# Side-chain replacements in a minibinder against a bacterial immunoglobulin-like domain

The target was a bacterial spore germination immunoglobulin-like domain-containing protein from a Vulcanimicrobiota bacterium.

Target sequence: MLHRMGALALTALLPACASRLPDPPANLAVGLAALPAPRLEPNGAPPRILGMRFSSLDVRRGQRWSGAVVTGTNVASVEVRTNLFSINVPKRTPGRFSFELNVLDTPPIFVRAYSLRIIARNSAGTEYEEDLPFRIR

Starting 64-residue minibinder: MIFEEVLKLGFDFEKADFTEEDAEELLNEIEKEFEIVDVFINEDGRLEIETINKEDGDPVHFFL

Predicted starting complex, target first:
Amino acid sequence: MLHRMGALALTALLPACASRLPDPPANLAVGLAALPAPRLEPNGAPPRILGMRFSSLDVRRGQRWSGAVVTGTNVASVEVRTNLFSINVPKRTPGRFSFELNVLDTPPIFVRAYSLRIIARNSAGTEYEEDLPFRIR
Amino acid sequence: MIFEEVLKLGFDFEKADFTEEDAEELLNEIEKEFEIVDVFINEDGRLEIETINKEDGDPVHFFL
């Protein structure tokens, strides 16, 4: 599946082999798709991300930005991390994590593309990670 | 002031593609939305700015 094209005019001069690499993870909800329910898991089970949604993966400075992550109930923490920032996403109830913040308005260092790492950890510190492309303009 | 504490850390802003003025501006912008709770040079040699979101207390960290 291919969808993300920044300089699409140049791509449109090529054969119709559009590139949206890498493919988004299967647990990323698109549009209004419902997130799954949390899964009851024993504490020592491997952490899992069952579904996630973000208000956008391409945000502007000063924009409100939010995310939600649904996990097994054994997940102790979720972190949303890039090279330049990290959000410790609050647990709202077992297996449900969410955040909402304003993207900083002025520092141009943050105006770039990122690899957004969504990291779930169980209480033993075992990790599960999904990576998404993300951009602040 | 927080910026004066940052200067005492000896962080090399030029290697991070920053001026001291840019760093001061960044800290001021952060403080509009976030409460800075610590600033230190982390294990990777980067300036880490530990904050909480003033709106809800959620932790957010920034790295230079």
């Amino acid at each position: 599946m291919l969808h993300r094209m920044g300089a699409l005019a140049l791509t449109a001069l090529l054969p119709a082999c559009a590139s949206r690499l890498p493919d988004p993870p299967a647990n990323l909800a698109v549009g209004l798709a419902a997130l799954p329910a949390p899964r009851l898991e024993p504490n020592g089970a491997p952490p899992r991300i069952l579904g996630m949604r973000f208000s956008s993966l391409d945000v502007r400075r000063g924009q409100r930005w939010s995310g939600a992550v649904v996990t097994g109930t054994n997940v102790a923490s979720v972190e949303v991390r890039t090279n330049l920032f990290s959000i410790n996403v609050p647990k709202r109830t077992p297996g449900r994590f969410s955040f909402e913040l304003n993207v900083l308005d002025t520092p141009p260092i943050f105006v770039r593309a990122y690899s957004l790492r969504i990291i779930a950890r169980n209480s033993a510190g075992t990790e599960y990670e999904e990576d998404l492309p993300f951009r602040i303009r | 002031m927080i910026f004066e504490e940052v200067l005492k850390l000896g962080f090399d802003f030029e290697k991070a593609d920053f001026t001291e003025e840019d760093a001061e501006e960044l800290l001021n912008e952060i403080e509009k939305e976030f409460e800075i709770v610590d600033v230190f040079i982390n294990e990777d040699g980067r300036l880490e700015i530990e904050t909480i979101n003033k709106e809800d207390g959620d932790p957010v960290h920034f790295f230079l």

In the starting model, the binder's third strand paired with the target through backbone hydrogen bonds to target Leu84, Ser86 and Asn88. Nearby, binder Phe18, Leu26 and Phe34 lay against a hydrophobic patch formed by target Leu104, Pro107, Ile109 and Phe110. Polar contacts bordered the site, including salt bridges to target Arg64 and Arg92.

All structures and binding outcomes described here were computed, not measured. In each round, a variant was compared with the working design, the best sequence up to that point.

## Round 1. Glu55→Asp + Leu64→Gly

Binder Glu55, in a loop, formed a salt bridge with target Arg64, while Leu64, at the end of the third strand, made no lasting target contact. According to the structural model, the paired replacements decreased binding, and they were set aside.

The shorter Asp55 lost the salt bridge and only grazed target Asn102, and Gly64 made no stable contact. Either the lost charge pair or a more flexible strand end could have been responsible.

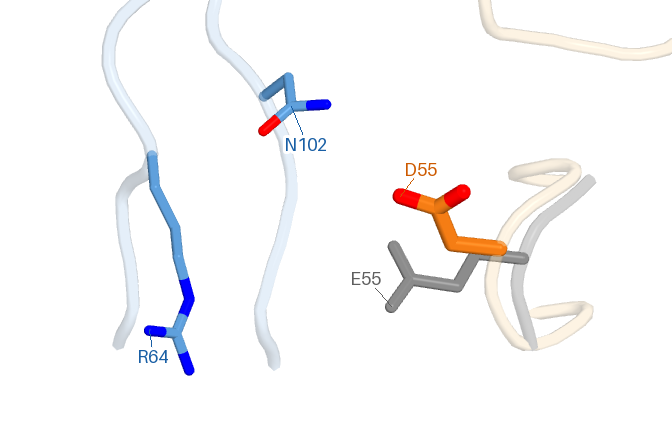
Glu55→Asp is shown with target Arg64 and Asn102, with the old side chain gray, the new one orange and target residues blue. Only one of the repeated predictions is pictured each time, with dashes for its possible hydrogen bonds; the discussion ignores those that don't recur across predictions.

## Round 2. Leu64→His

Binder Leu64, which had no regular partner on the target, was next changed alone to histidine. Upon this replacement, the complex was predicted to form less readily, so leucine stayed.

The variant could not be placed reliably on the target, leaving no contacts from which to explain the decline.

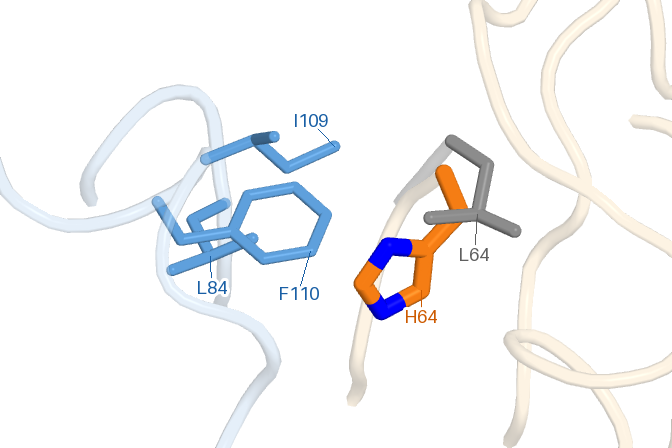
Leu64→His is shown with target Leu84, Ile109 and Phe110.

## Round 3. Leu64→Thr

The same unengaged Leu64 was replaced by threonine, a small, β-branched residue. The prediction left the binder holding the target about as tightly, and the starting sequence remained the working design.

Thr64 also made no lasting contact, although binder Asp22 now touched target Ile109. Threonine suits strands, and in this setting it apparently removed no useful packing.

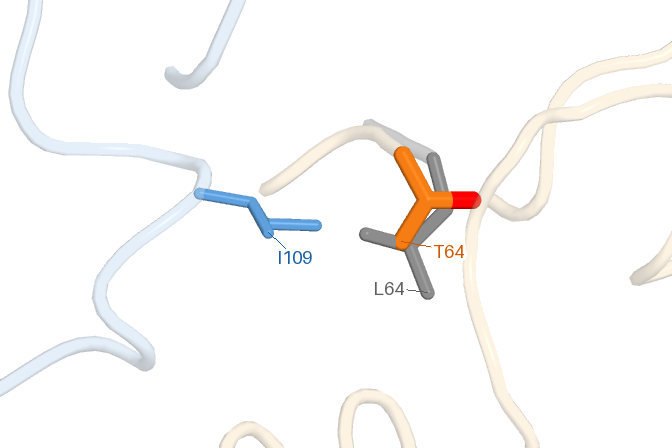
Leu64→Thr is shown with target Ile109.

## Round 4. Phe62→Pro

Binder Phe62, within the third strand, rested against target Phe85 and Leu104. The computed effect of proline on binding was strongly detrimental, and phenylalanine was retained.

No dependable bound arrangement emerged. Proline lacks both the aromatic ring and a backbone amide hydrogen, and it restricts the backbone, so it probably removed hydrophobic packing while distorting the pairing strand.

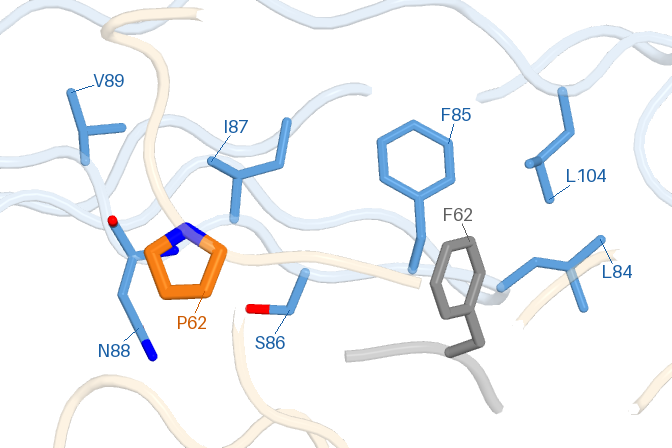
Phe62→Pro is laid onto the earlier design's pose, with target Leu84 through Val89 and Leu104.

## Round 5. Glu25→Gln

Binder Glu25, in the second helix, had no persistent target contact. The Glu25→Gln variant's predicted affinity rose far above that of the starting sequence, and it became the working design.

Gln25 lay against target Pro107. Binder Asp22 also settled against target Pro107 and Ile109, and binder Leu64 reached target Phe110. A neutral amide is easier to withdraw from water than a carboxylate, which may have let the helix sit more closely on the hydrophobic patch.

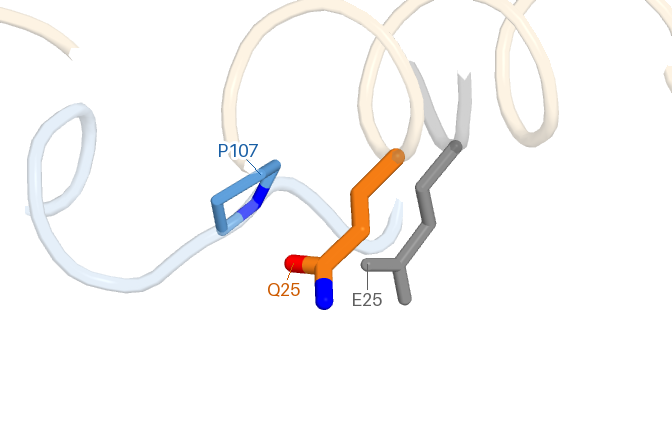
Glu25→Gln is shown with target Pro107.

## Round 6. Leu64→Thr

Threonine was tried again at binder position 64, where leucine now touched target Phe110. According to the structural model, the replacement sharply decreased binding, and it was not kept.

Thr64 had no stable partner. Binder Leu26 lost target Thr106, binder Glu33 shifted its packing from target Leu104 to Asn102, and binder Phe18 gained target Phe110. The contrast with round 3 suggests that leucine had become more valuable once it had a surface to cover.

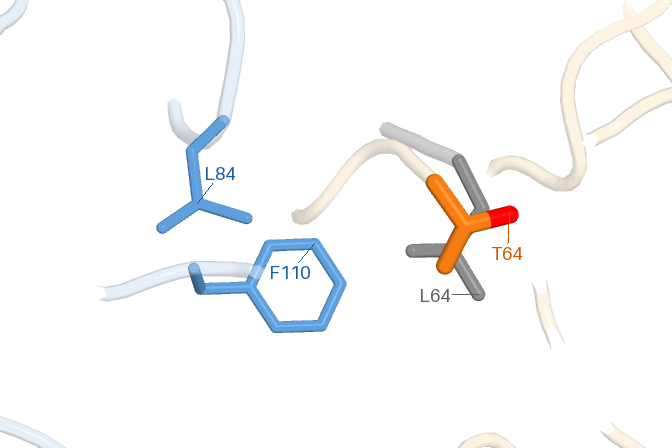
Leu64→Thr is shown with target Leu84 and Phe110.

## Round 7. Pro59→Gly + Leu64→Trp

In the binder's third strand, Pro59 both touched target Asn88 and formed a backbone hydrogen bond with it, while Leu64 met target Phe110. With both replaced, the modelled complex formed less readily, and the working design stood.

Gly59 kept the hydrogen bond but lost the packing, and Trp64 found no lasting contact. Binder Arg46 lost a hydrogen bond to target Asn83, while binder Phe18 gained target Phe110. Glycine's flexibility or tryptophan's bulk may have been the cause, but their effects could not be separated.

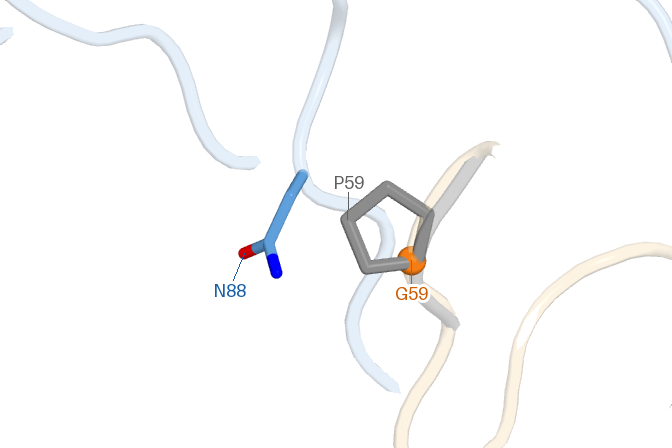
Pro59→Gly is shown with target Asn88.

## Round 8. Asp22→Ser

Binder Asp22, in the second helix, lay against target Pro107 and Ile109. Serine was predicted to leave the binder attached much less tightly, so aspartate stayed.

Ser22 held neither contact. Binder Gln25, Leu26 and Leu64 lost target Pro107, Thr106 and Phe110, respectively, while binder Glu29 picked up Thr106 and binder Phe62 picked up Phe110. These shifts suggest that the small, neutral serine could not keep the helix seated as before.

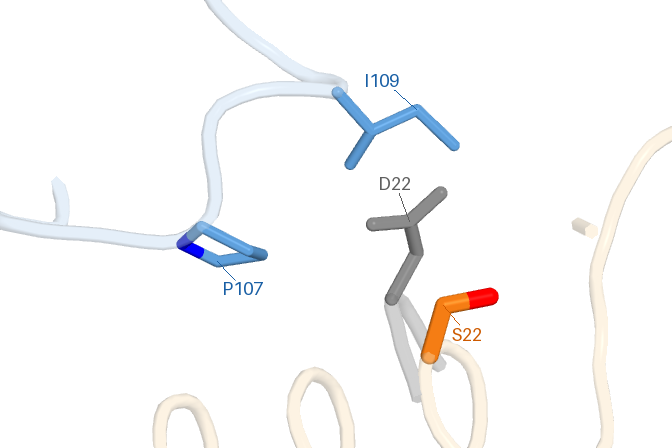
Asp22→Ser is shown with target Pro107 and Ile109.

## Round 9. Val37→Lys

Binder Val37, in the first strand, lay away from the target. The predicted effect of lysine on binding was neutral, and the replacement was not carried forward.

Lys37 likewise stayed clear of the interface, which probably explains why the added charge mattered so little.

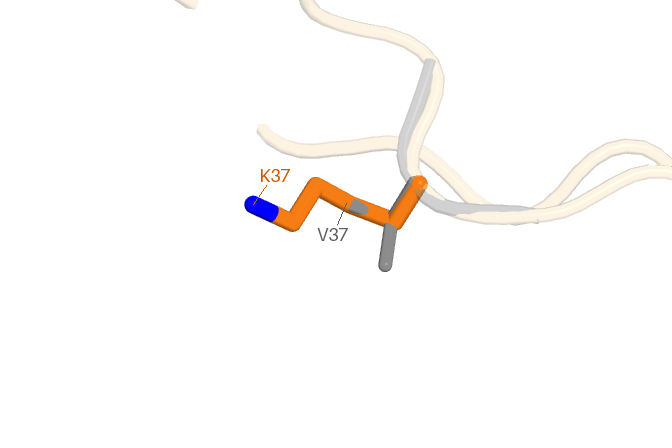
Val37→Lys is shown with no target residue near enough to draw.

## Round 10. Ile30→Leu

Binder Ile30, in the second helix, contacted target Leu104. The leucine variant's computed affinity sank below that of the working design, which was retained.

Leu30 only brushed Leu104, and binder Glu33 moved its packing from target Leu104 to Asn102. Because the two side chains are isomers, the likely cause was shape: among these neighbors, moving the branch point loosened the fit around Leu104.

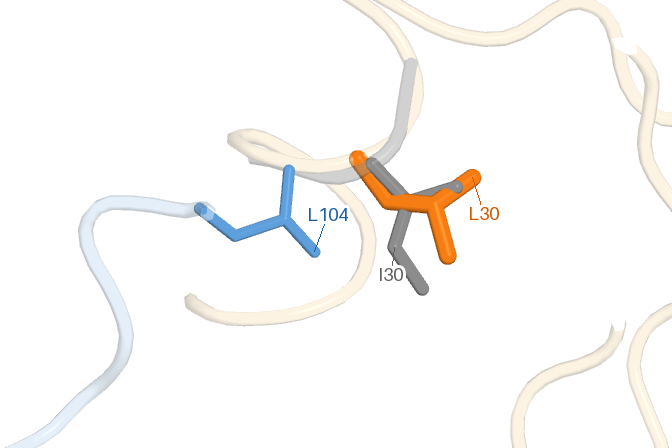
Ile30→Leu is shown with target Leu104.

## Round 11. Phe63→Met

Binder Phe63, in the third strand, covered target Arg81, Leu84, Phe85 and Ser86 and formed a backbone hydrogen bond with Leu84. In the structural model, methionine decreased binding, and it was set aside.

Met63 kept that bond but packed only against Phe85. Binder Glu33 lost target Leu104, and binder Pro59 lost its bond to target Asn88. A new salt bridge from binder Asp17 to target Arg112, and contact between binder Phe18 and target Phe110, did not compensate. A broad ring probably covers this surface better than a flexible chain does.

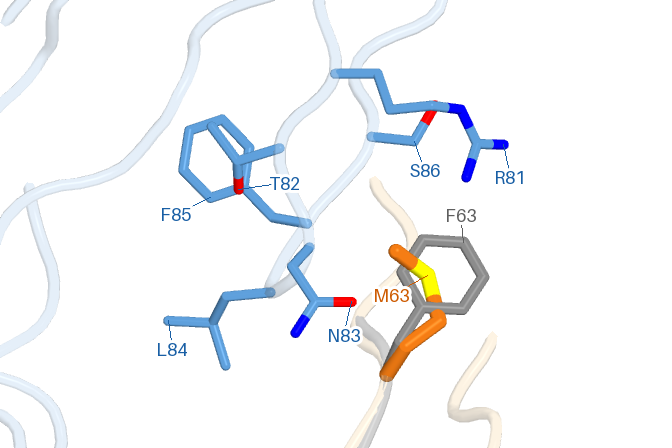
Phe63→Met is shown with target Arg81 through Ser86.

## Round 12. Val60→Met

Binder Val60, also in the third strand, touched target Ile87. Upon replacement with methionine, the complex was predicted to form about as readily, and valine stayed.

Met60 reached target Phe85 and Leu101 as well as Ile87, but the backbone bond between binder Pro59 and target Asn88 disappeared. Wider packing may have been offset by poorer strand pairing.

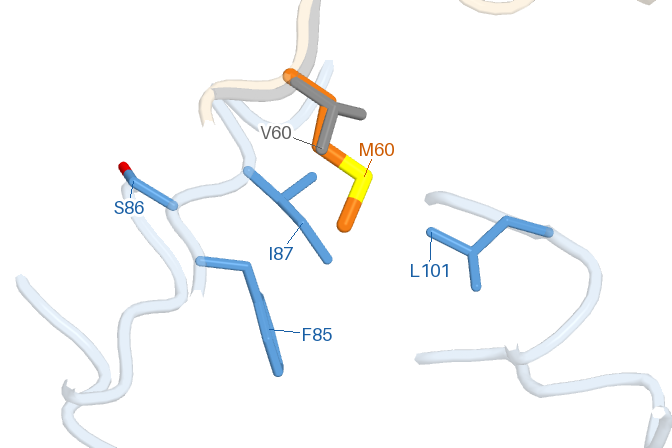
Val60→Met is shown with target Phe85, Ser86, Ile87 and Leu101.

## Round 13. Leu26→Phe + Ile30→Leu

These binder residues sat a turn apart in the second helix, Leu26 against target Thr106, Pro107 and Phe110, and Ile30 against target Leu104. Together, the replacements were predicted to leave the binder holding the target more tightly, and the variant became the working design.

Phe26 kept leucine's partners and added target Leu84 and Leu104. Leu30 packed against Leu104, and binder Phe18 gained target Phe110. Since Ile30→Leu alone had been unfavorable, the gain probably depended on the larger ring, either by itself or through its fit with Leu30. Phe26 was not tested with Ile30.

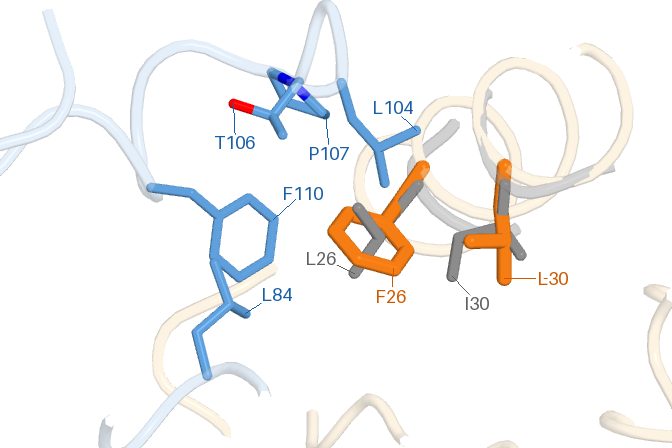
Leu26→Phe + Ile30→Leu is shown with target Leu84, Leu104, Thr106, Pro107 and Phe110.

## Round 14. Phe34→Ile

Binder Phe34, in the first strand, also rested on target Leu104. The modelled effect of isoleucine on binding was severely detrimental, and the replacement was dropped.

Ile34 made no lasting target contact, and binder Phe18, Asp22 and Phe26 lost target Phe110, Pro107 and Leu84, respectively. Hydrophobicity alone was apparently insufficient, and the ring's reach may have supported the surrounding cluster.

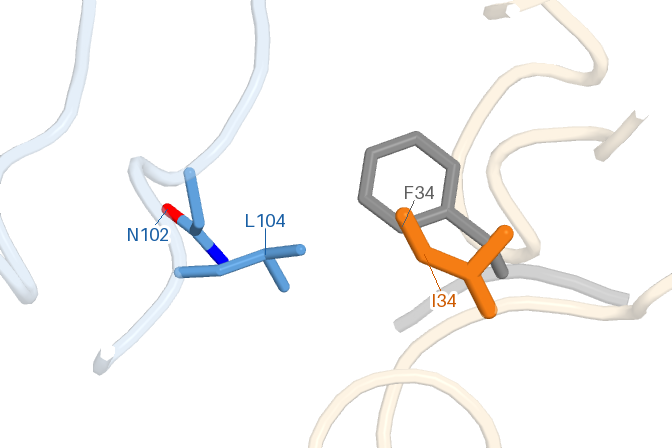
Phe34→Ile is shown with target Asn102 and Leu104.

## Round 15. Phe18→Ile

Binder Phe18, in a loop, touched target Phe110 at this stage. The isoleucine variant's predicted affinity rose above that of the working design, and the replacement was carried forward.

Ile18 contacted both Ile109 and Phe110 of the target, although binder Phe26 lost target Pro107. The compact, branched side chain probably fitted against these adjacent helical residues better than the ring had.

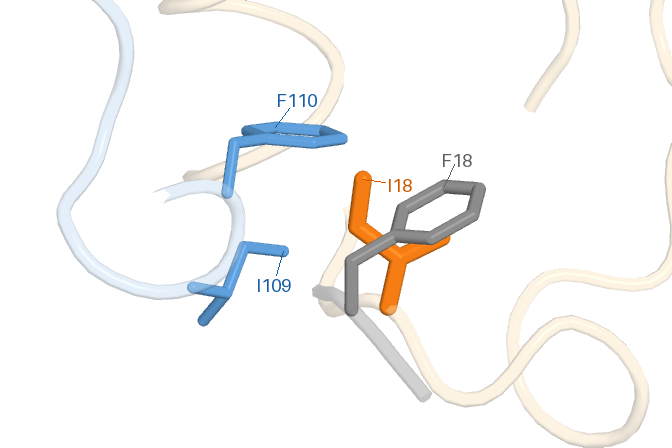
Phe18→Ile is shown with target Ile109 and Phe110.

## Round 16. Phe63→Asp

Binder Phe63 now lay against target Phe85 and Ser86, with its backbone still bonded to target Leu84. According to the structural model, aspartate greatly decreased binding, so the ring was retained.

Asp63 kept the backbone bond and formed a salt bridge with target Arg81, but the packing vanished. Binder Arg46 also lost packing and a hydrogen bond with target Asn83, and binder Pro59 lost its bond to target Asn88. The charge pair apparently could not replace the ring's broad contact.

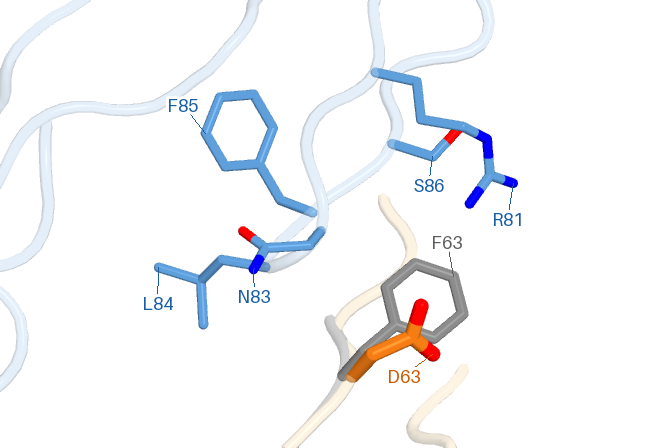
Phe63→Asp is shown with target Arg81 and Asn83 through Ser86.

## Round 17. Asp22→Glu

Binder Asp22, still touching target Pro107 and Ile109, was lengthened to glutamate. The modelled complex formed about as readily, and the working design was unchanged.

Glu22 kept Ile109 but lost Pro107. Taken with the serine variant, this suggests that the position needed enough reach to meet Ile109, a negative charge, or both.

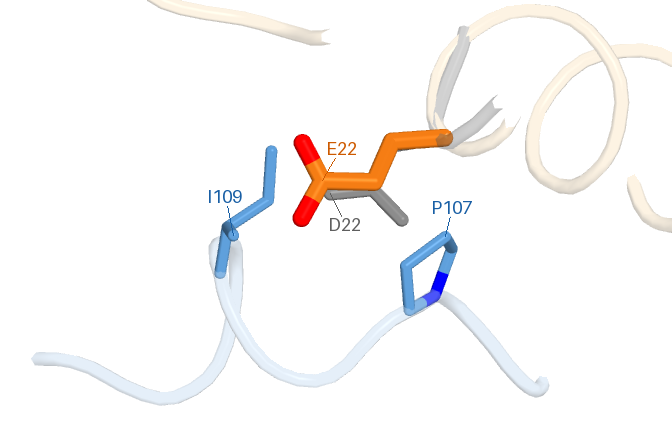
Asp22→Glu is shown with target Pro107 and Ile109.

## The resulting design and the target's preferences

The best design was that of round 15, carrying Phe18→Ile + Glu25→Gln + Leu26→Phe + Ile30→Leu. Its predicted binding was far better than that of the starting sequence, and its interface was modelled with confidence.

Final sequence: MIFEEVLKLGFDFEKADITEEDAEQFLNELEKEFEIVDVFINEDGRLEIETINKEDGDPVHFFL

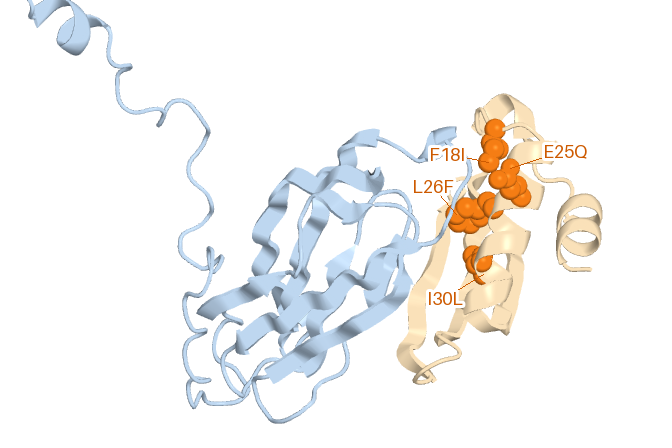
The whole final complex is shown with the target pale blue, the binder pale orange and the side chains that differ from the start as orange spheres.

The predictions favored a binder that pairs a strand with target Leu84 through Asn88 and presents aromatic rings at binder positions 62 and 63. Position 60 accepted valine or methionine, while leucine was preferred at 64 once it could reach target Phe110. Around this strand, binder Arg46, Glu55 and Asp58 met target Asn83, Arg64 and Arg92, although none was varied alone.

Over the target's hydrophobic patch, the predictions favored isoleucine at binder position 18, aspartate or glutamate at 22, neutral glutamine at 25, and phenylalanine at 26 and 34. Leucine at 30 was accepted only alongside Phe26. They disfavored proline at 62, serine at 22, glutamate at 25 and loss of the ring at 34 or 63, even when the replacement at 63 offered a new salt bridge.